# Nanobody mutants against a TusA-related sulfurtransferase

The target was the TusA-related sulfurtransferase of Clostridium gasigenes.

Target sequence (possibly one domain of the protein): MILIDGRGLSCPQPVVLTKKGLVEDKKGIDILVDCNTAKQNIIRYCEGVGYKVTIESKDEDILLKIRK

Starting nanobody (numbered sequentially, not by an antibody scheme): QVQLVESGGGLVQAGGSLRLSCAVSGRILSNSLPGWFRQAPGKEREFVATILWDIEVPLYADSVKGRFTISRDTAKNMVFLQMNSLKIEDTALYYCAVQETLGIYKVDDPEDYDYWGQGTQVTVSS

Predicted starting complex, target first:
């Protein structure tokens, strides 16, 4: 079970961390981001490789729950 | 540098509730991931719940989802575990633990946790 804090990272780091996390846990991961661009890029990548993404707002931050 | 002291354990009947507390002394970092583990006799330590310190992002083991709630109070340096609908299988020594890392957390592996309390016993009777 992996949680990634991707807040405060430059583009494209949140997507890179997402890819790495899914290699280590193929069932899915959670990742926290702080901007819409990172959110949209992660969603596009994950859906393109067969994952479903659930989104939860955490004040100004966004939690992405990535599952098969 | 970080010390953890658990409290709130005890004897309770099945179906009852307990609230565990973990007092964190020393400097706790914003990238900390506090959590709860438990160990029944003859078994290995088992992940129960974790929560990110600087923002409320909780995660739970499947066996406790819907029954246990983790929370934290950053002003008081406290972590809590509210345990409802307790079962005999919840009987264990409960440990508070903290993981500090560079933003990638393996939340359910006890080997990744840097600081541990001494534990508080929870005993659930029928």
């Amino acid at each position: 079970m992996i949680l990634i804090d991707g807040r405060g990272l430059s583009c494209p780091q949140p997507v890179v961390l997402t890819k790495k996390g899914l290699v280590e846990d193929k069932k899915g991961i959670d990742i926290l981001v702080d901007c819409n661009t990172a959110k949209q890029n992660i969603i596009r990548y994950c859906e393109g490789v067969g994952y479903k993404v659930t989104i939860e707002s955490k004040d100004e931050d966004i939690l992405l729950k990535i599952r098969k | 540098q970080v010390q953890l002291v658990e409290s709130g354990g005890g004897l309770v009947q099945a179906g009852g509730s307990l609230r565990l507390s973990c007092a964190v002394s020393g400097r706790i970092l914003s990238n900390s991931l506090p959590g709860w583990f438990r160990q029944a006799p003859g078994k290995e330590r088992e992940f129960v719940a974790t929560i990110l310190w600087d923002i409320e992002v909780p995660l739970y083991a499947d066996s406790v989802k819907g029954r246990f709630t983790i929370s934290r109070d950053t002003a008081k340096n406290m972590v809590f575990l509210q345990m409802n609908s307790l079962k005999i299988e919840d009987t264990a020594l409960y440990y508070c633990a903290v993981q500090e890392t560079l933003g990638i957390y393996k939340v359910d592996d006890p080997e990744d946790y840097d600081y541990w309390g001494q534990g508080t016993q929870v005993t659930v009777s029928s």

All structures and outcomes here were computed, not measured by experiment.

Mutant 1. With the nanobody mutations Leu52 to Gln and Val57 to Asp in CDR2, and Tyr105 to Trp in CDR3, predicted binding came out weaker than for the starting sequence, which remained the working design. Val57 had packed against target Leu3 and Leu63, while Tyr105 had lain against target Leu3 and shared a backbone hydrogen bond with it. The mutant could not be placed reliably on the target. A charge facing two leucines was one plausible cause.

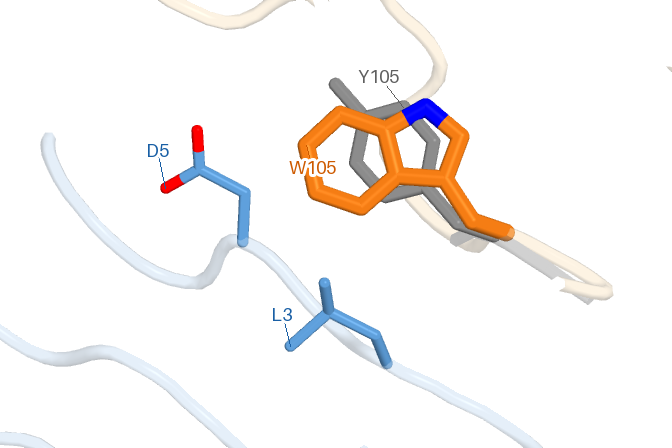
Tyr105 to Trp, with the old side chain in gray, the new one in orange, and target Leu3 and Asp5 in blue. In every panel, a dashed line is a polar contact in that particular model; some don't hold up in repeat predictions, and the text doesn't count them.

Mutant 2. The variant with Asp54 to Tyr and Leu59 to Lys, both in CDR2, was expected to bind more weakly than the working design. Asp54 had formed a salt bridge with target Arg7, and Leu59 had rested on target Met1 and Leu3. No dependable complex emerged, perhaps because the mutations removed a charge pair and put a charge against nonpolar side chains.

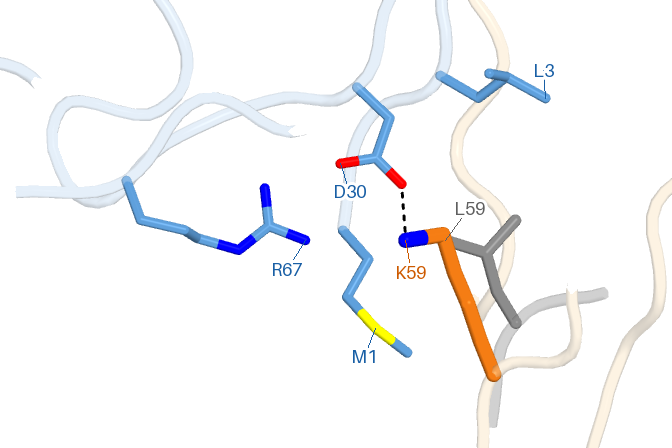
Leu59 to Lys, with target Met1, Leu3, Asp30 and Arg67.

Mutant 3. The binding prediction for Leu52 to Tyr and Glu56 to His in CDR2 was essentially no change, and neither was kept. Leu52 had only grazed the target, whereas Tyr52 packed against target Leu3, Asp5 and Leu32 and hydrogen-bonded to that aspartate. His56 retained the bond from its backbone to target Lys58. Nanobody Val57 gained contact with target Leu32, but framework Phe47 lost target Met1. The added contacts brought no evident net benefit.

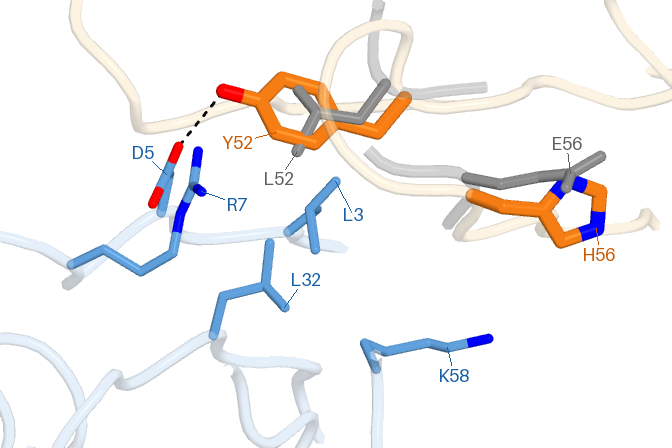
Leu52 to Tyr and Glu56 to His, with target Leu3, Asp5, Arg7, Leu32 and Lys58.

Mutant 4. Compared with the working design, the nanobody carrying Val107 to Leu and Asp108 to Trp in CDR3 showed a large loss of predicted affinity. Both original residues had packed against target Met1 and hydrogen-bonded to its backbone. The mutant's position was uncertain, but the larger side chains may have fitted poorly around the target's N-terminus.

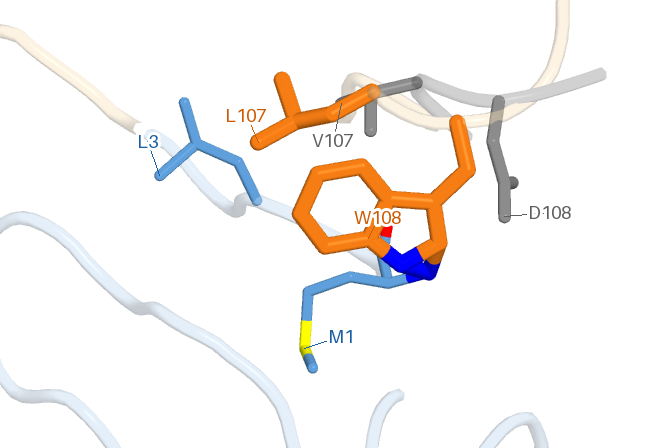
Val107 to Leu and Asp108 to Trp, with target Met1 and Leu3.

Mutant 5. There was reason to expect that Gly103 to Ala and Val107 to Pro in CDR3 made binding weaker. Gly103 and Val107 had made backbone-to-backbone hydrogen bonds with target Asp5 and Met1, respectively. Proline lacks an amide hydrogen and alanine allows fewer backbone shapes than glycine, so either could have disturbed this pairing, though there was no trustworthy structure to check.

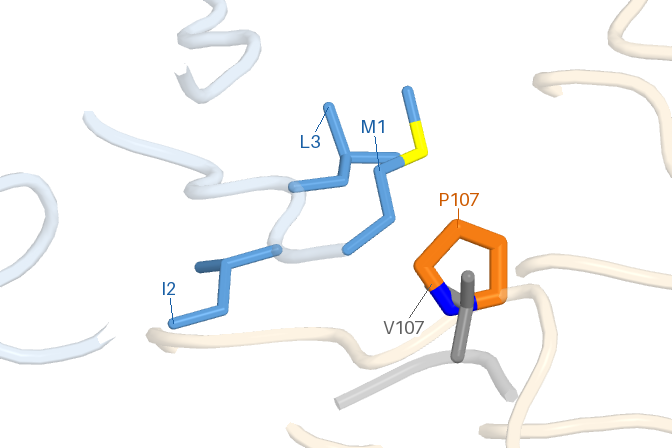
Val107 to Pro, with target Met1, Ile2 and Leu3.

Mutant 6. With Gly103 to Glu and Asp108 to Gly, computed binding came out far weaker than for the working design. No clear binding arrangement was found. Glutamate may have been repelled by target Asp5, the backbone partner of Gly103, while glycine at 108 removed the side chain that had helped hold target Met1.

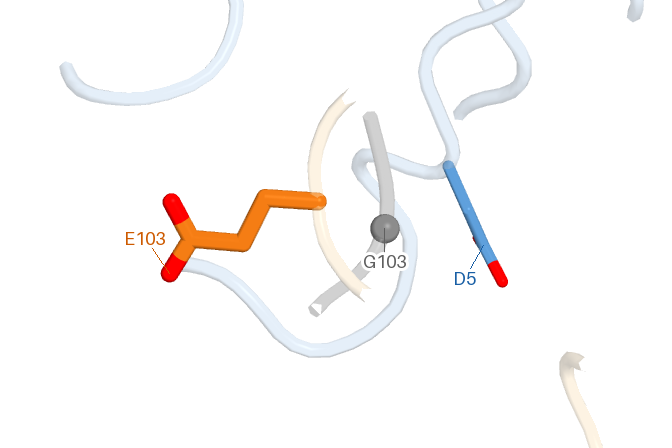
Gly103 to Glu, with target Asp5.

Mutant 7. The variant with Ile55 to Val and Glu56 to His in CDR2 was expected to bind more tightly, and it became the working design. Ile55 had contacted target Lys58 and Asp61, whereas the smaller valine lay against target Arg7, Leu32 and Lys58. His56 kept its backbone bond to target Lys58. The loop may have sat better overall, even though nanobody Asp54 came close to the like charge of target Asp5 and framework Phe47 left target Met1. Neither mutation was tested alone.

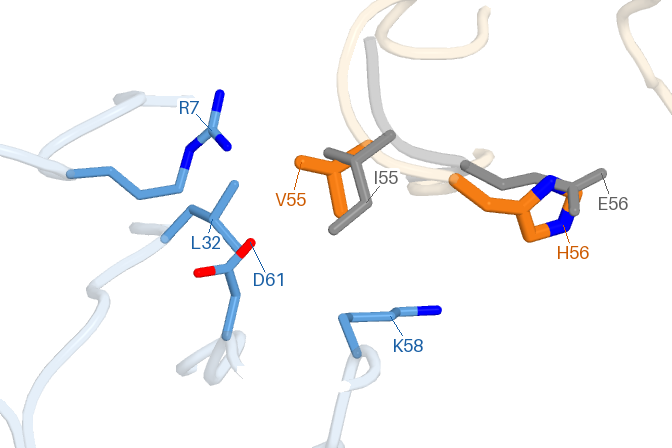
Ile55 to Val and Glu56 to His, with target Arg7, Leu32, Lys58 and Asp61.

Mutant 8. The binding prediction for His56 to Arg, Tyr105 to Glu and Asp114 to Ala was a large loss. Asp114 in CDR3 had made no lasting target contact, and the mutant's contacts could not be established. Arginine may have been repelled by target Lys58, and glutamate may have been a poor substitute for the ring against target Leu3.

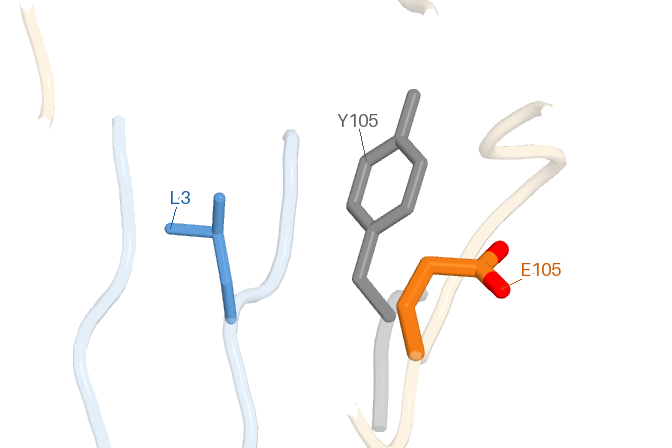
Tyr105 to Glu, with target Leu3.

Mutant 9. The nanobody carrying His56 to Asp and Tyr105 to Arg showed about the same predicted affinity as the working design and was not adopted. Asp56 lost the bond to target Lys58. Arg105 kept the backbone bond to target Leu3 but not the tyrosine's packing. Among other shifts, nanobody Asn31, Leu33 and Leu52 gained contacts with target Arg7, Leu3 and Leu32, respectively, while nanobody Val55 and Val57 lost some packing. These changes may have cancelled out.

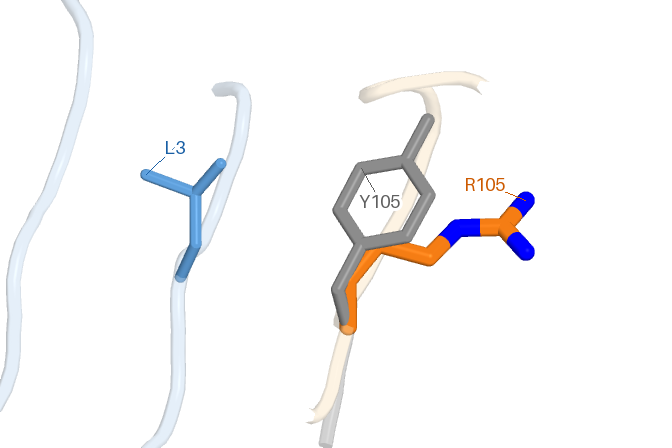
Tyr105 to Arg, with target Leu3.

Mutant 10. There was reason to expect that Gly103 to Phe and Tyr105 to Arg made binding much weaker. Phe103 lost the backbone bond to target Asp5 and only brushed that strand, while Arg105 again kept its bond to target Leu3. Since Arg105 had been tolerated in mutant 9, the bulky replacement for glycine was the likelier cause.

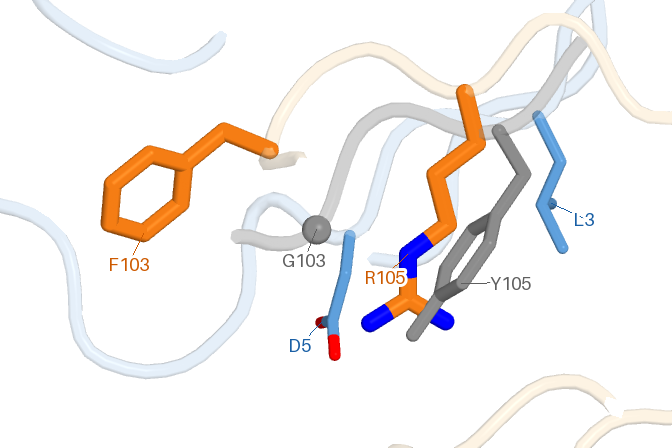
Gly103 to Phe and Tyr105 to Arg, with target Leu3 and Asp5.

Mutant 11. With Tyr105 to Arg and Lys106 to Arg in CDR3, modelled binding came out far weaker than for the working design. Lys106 had formed a salt bridge with Glu24 on a target helix. Arginine preserved the positive charge and the mutant gave no reliable complex, so the contacts did not explain the loss.

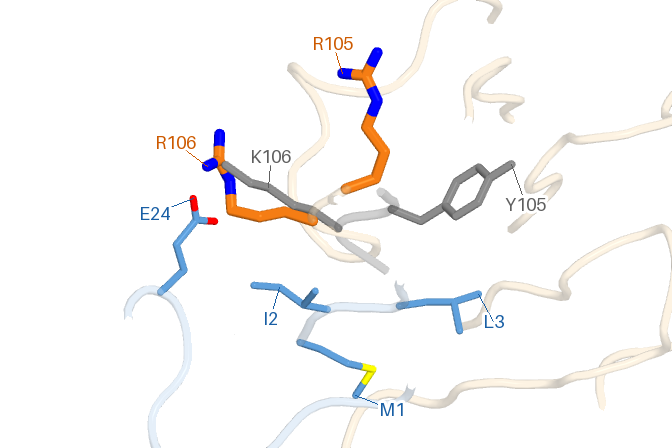
Tyr105 to Arg and Lys106 to Arg, with target Met1, Ile2, Leu3 and Glu24.

Mutant 12. The variant with Pro58 to Ile in CDR2, and Thr101 to Phe and Tyr105 to Arg in CDR3, was expected to bind far more tightly, and it became the working design. Thr101 had made no consistent contact, but Phe101 packed across target Leu3, Ile4 and Asp5. Ile58 did not steadily touch the target, and Arg105 kept the backbone bond to target Leu3. Nanobody Leu33, Phe47 and Ile104 also gained packing against target Leu3, Met1 and Leu17, respectively. An aromatic ring covering the largely nonpolar strand was a plausible source of the gain, although its effect was not isolated.

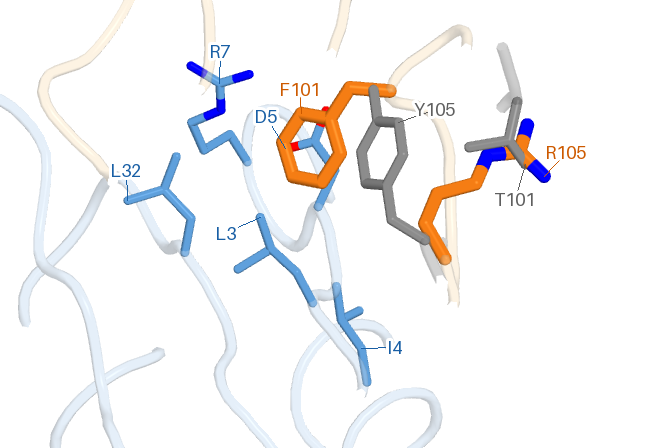
Thr101 to Phe and Tyr105 to Arg, with target Leu3, Ile4, Asp5, Arg7 and Leu32.

Mutant 13. The binding prediction for Leu52 to Val and Lys106 to Arg was a gain, and both entered the working design. Position 52 touched the target only lightly before and after. Lys106 had by now only skimmed target Glu24, whereas Arg106 formed a salt bridge with it, possibly helped by its longer reach. The same Arg105 and Arg106 pair had fared badly in mutant 11, suggesting that its value depended on the surrounding residues.

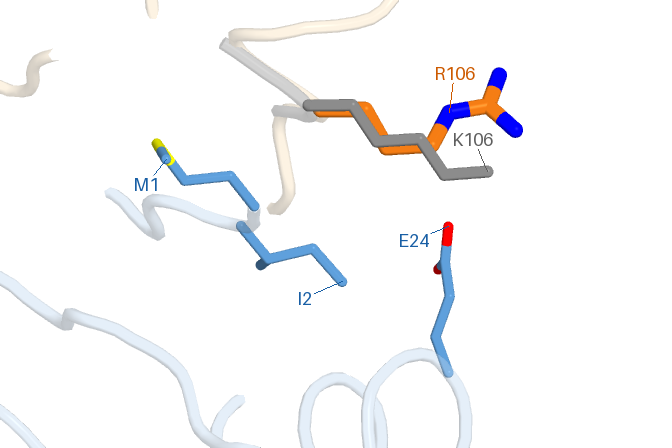
Lys106 to Arg, with target Met1, Ile2 and Glu24.

Mutant 14. Compared with the new working design, the nanobody carrying Val57 to Asp and Gly103 to Leu showed a large loss of predicted affinity. Val57 had sat against target Leu3, Lys58 and Leu63, and Gly103 had paired with the backbone of target Asp5. The mutant's placement was unresolved. A carboxylate in a mostly nonpolar patch and crowding at the strand were both plausible costs.

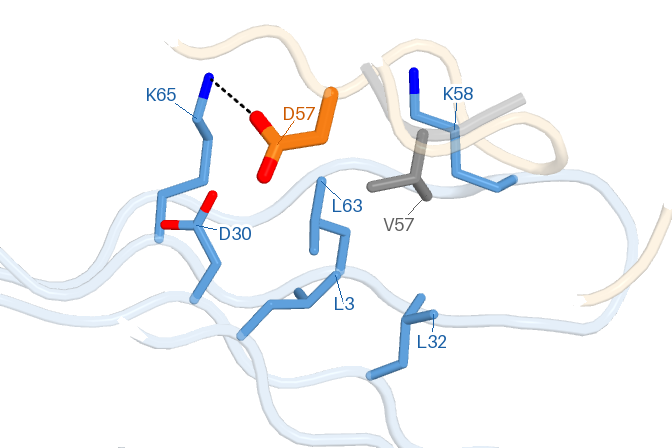
Val57 to Asp, with target Leu3, Asp30, Leu32, Lys58, Leu63 and Lys65.

Mutant 15. There was reason to expect that Leu59 to Asn and Asp108 to Thr made binding weaker. Asn59 still lay against target Met1. Thr108 kept the hydrogen bond to that residue's backbone but no longer packed against it, and neither did framework Phe47. A looser enclosure of the methionine may have accounted for the loss.

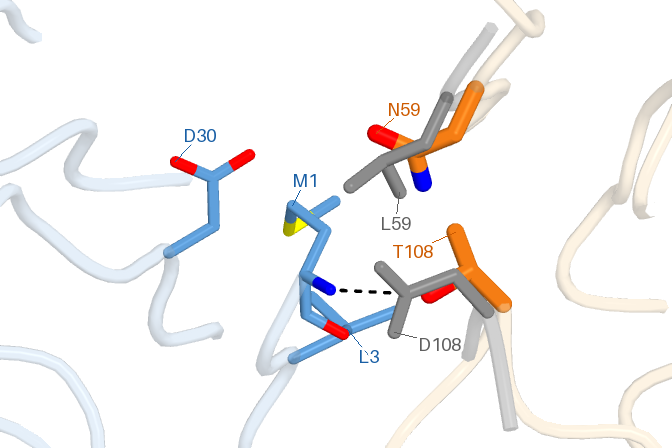
Leu59 to Asn and Asp108 to Thr, with target Met1, Leu3 and Asp30.

Mutant 16. With Leu59 to Ser and Gly103 to Arg, predicted binding came out far weaker than for the working design. Ser59 scarcely reached target Met1, against which the leucine had packed. Arg103 kept the backbone bond to target Asp5 and added a salt bridge to it, hydrogen bonds to the backbone of target Asp5 and Arg7, and packing against target Leu9. These additions did not explain the outcome. Lost cover for the methionine, or strain from replacing glycine, may have outweighed them.

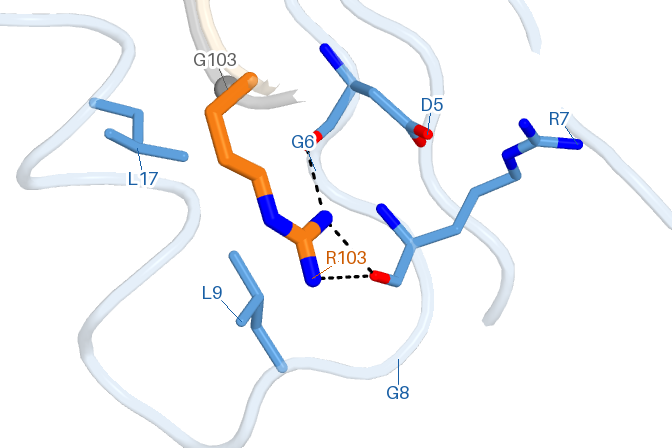
Gly103 to Arg, with target Asp5, Gly6, Arg7, Gly8, Leu9 and Leu17.

Mutant 17. The variant with His56 to Asp, Phe101 to Leu and Arg105 to Lys was expected to bind much more weakly than the working design. Asp56 and Lys105 kept their backbone bonds, but Leu101 no longer reached target Ile4. Nanobody Gly103 lost its bond to target Asp5 and nanobody Val57 left target Leu3, although nanobody Asp54 regained its salt bridge with target Arg7. The smaller side chain at 101 may have supported the strand pairing less well.

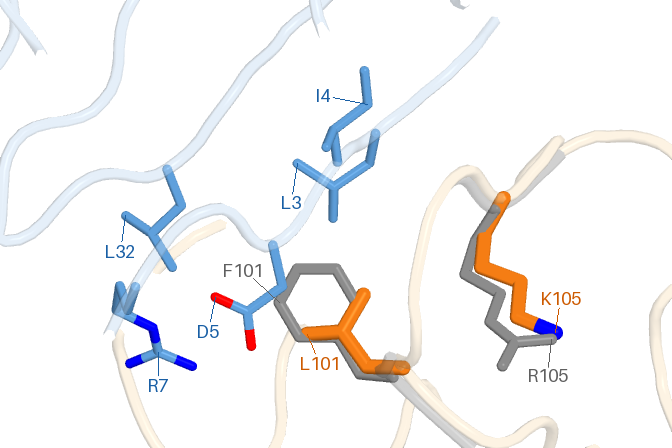
Phe101 to Leu and Arg105 to Lys, with target Leu3, Ile4, Asp5, Arg7 and Leu32.

Mutant 18. The binding prediction for Val55 to Ile, Phe101 to Tyr and Arg106 to Ser was a large loss. No credible complex was obtained. Serine could not replace the salt bridge to target Glu24, and the tyrosine hydroxyl may have fitted poorly where Phe101 had covered target Leu3 to Asp5. Isoleucine restored the starting residue beside target Lys58, and its share in the loss was unknown.

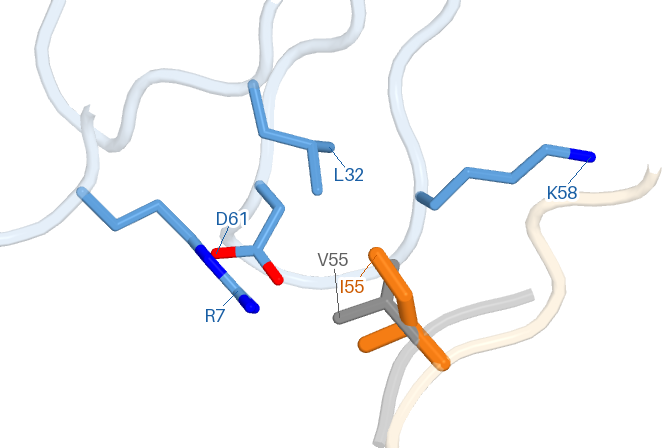
Val55 to Ile, with target Arg7, Leu32, Lys58 and Asp61.

Mutant 19. Compared with the working design, the nanobody carrying Leu102 to Thr, Gly103 to Phe and Val107 to Ile in CDR3 showed a large loss of computed affinity. Leu102 had made no persistent target contact, whereas Gly103 had bonded to target Asp5 and Val107 had fitted against target Met1 and Leu3. The new contacts were uncertain, but added bulk at 103 or 107 may have disrupted the backbone pairing.

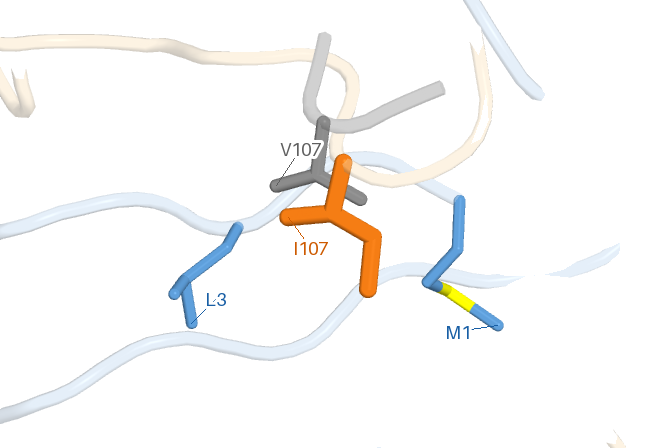
Val107 to Ile, with target Met1 and Leu3.

The best design overall was mutant 13, which was predicted to bind far better than the starting nanobody and had a confidently modelled interface. It carried Leu52 to Val, Ile55 to Val, Glu56 to His, Pro58 to Ile, Thr101 to Phe, Tyr105 to Arg and Lys106 to Arg.

Final sequence: QVQLVESGGGLVQAGGSLRLSCAVSGRILSNSLPGWFRQAPGKEREFVATIVWDVHVILYADSVKGRFTISRDTAKNMVFLQMNSLKIEDTALYYCAVQEFLGIRRVDDPEDYDYWGQGTQVTVSS

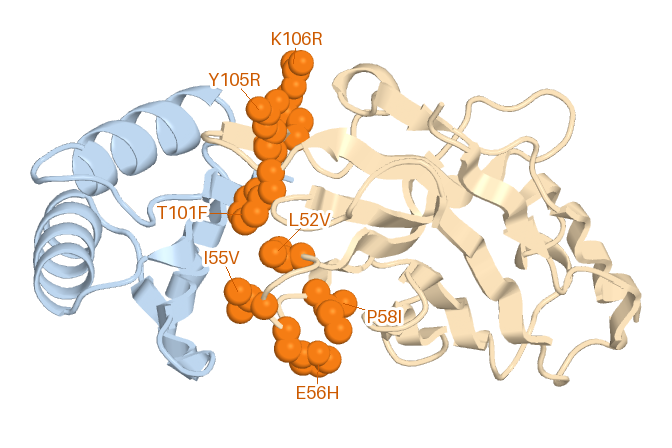
The whole final complex, with the target in pale blue, the nanobody in pale orange and the side chains that differ from the start as orange spheres.

The predictions favored a CDR3 running along the target's N-terminal segment, with backbone hydrogen bonds from nanobody positions 103, 105 and 107 to target Asp5, Leu3 and Met1. Glycine was preferred at 103 and valine at 107, while tyrosine and arginine both maintained the bond at 105. Around this pairing, they favored a phenylalanine ring at 101 over the strand, nonpolar Ile104 against target Ile4, Leu17 and Lys20, and, in the final background, arginine at 106 opposite target Glu24. Target Met1 was best enclosed by nanobody Phe47, Leu59, Val107 and Asp108. In CDR2, small nonpolar side chains at 55 and 57 suited the patch around target Leu3, Lys58 and Leu63, and His56 bonded to that lysine through its backbone.

Because mutations always came in groups, the preferences at single positions were inferences. With that caveat, the predictions favored avoiding any side chain at nanobody position 103, even one that added contacts, as well as aspartate at 57, polar or charged residues at 59, and replacements for Phe101, Val107 or Asp108.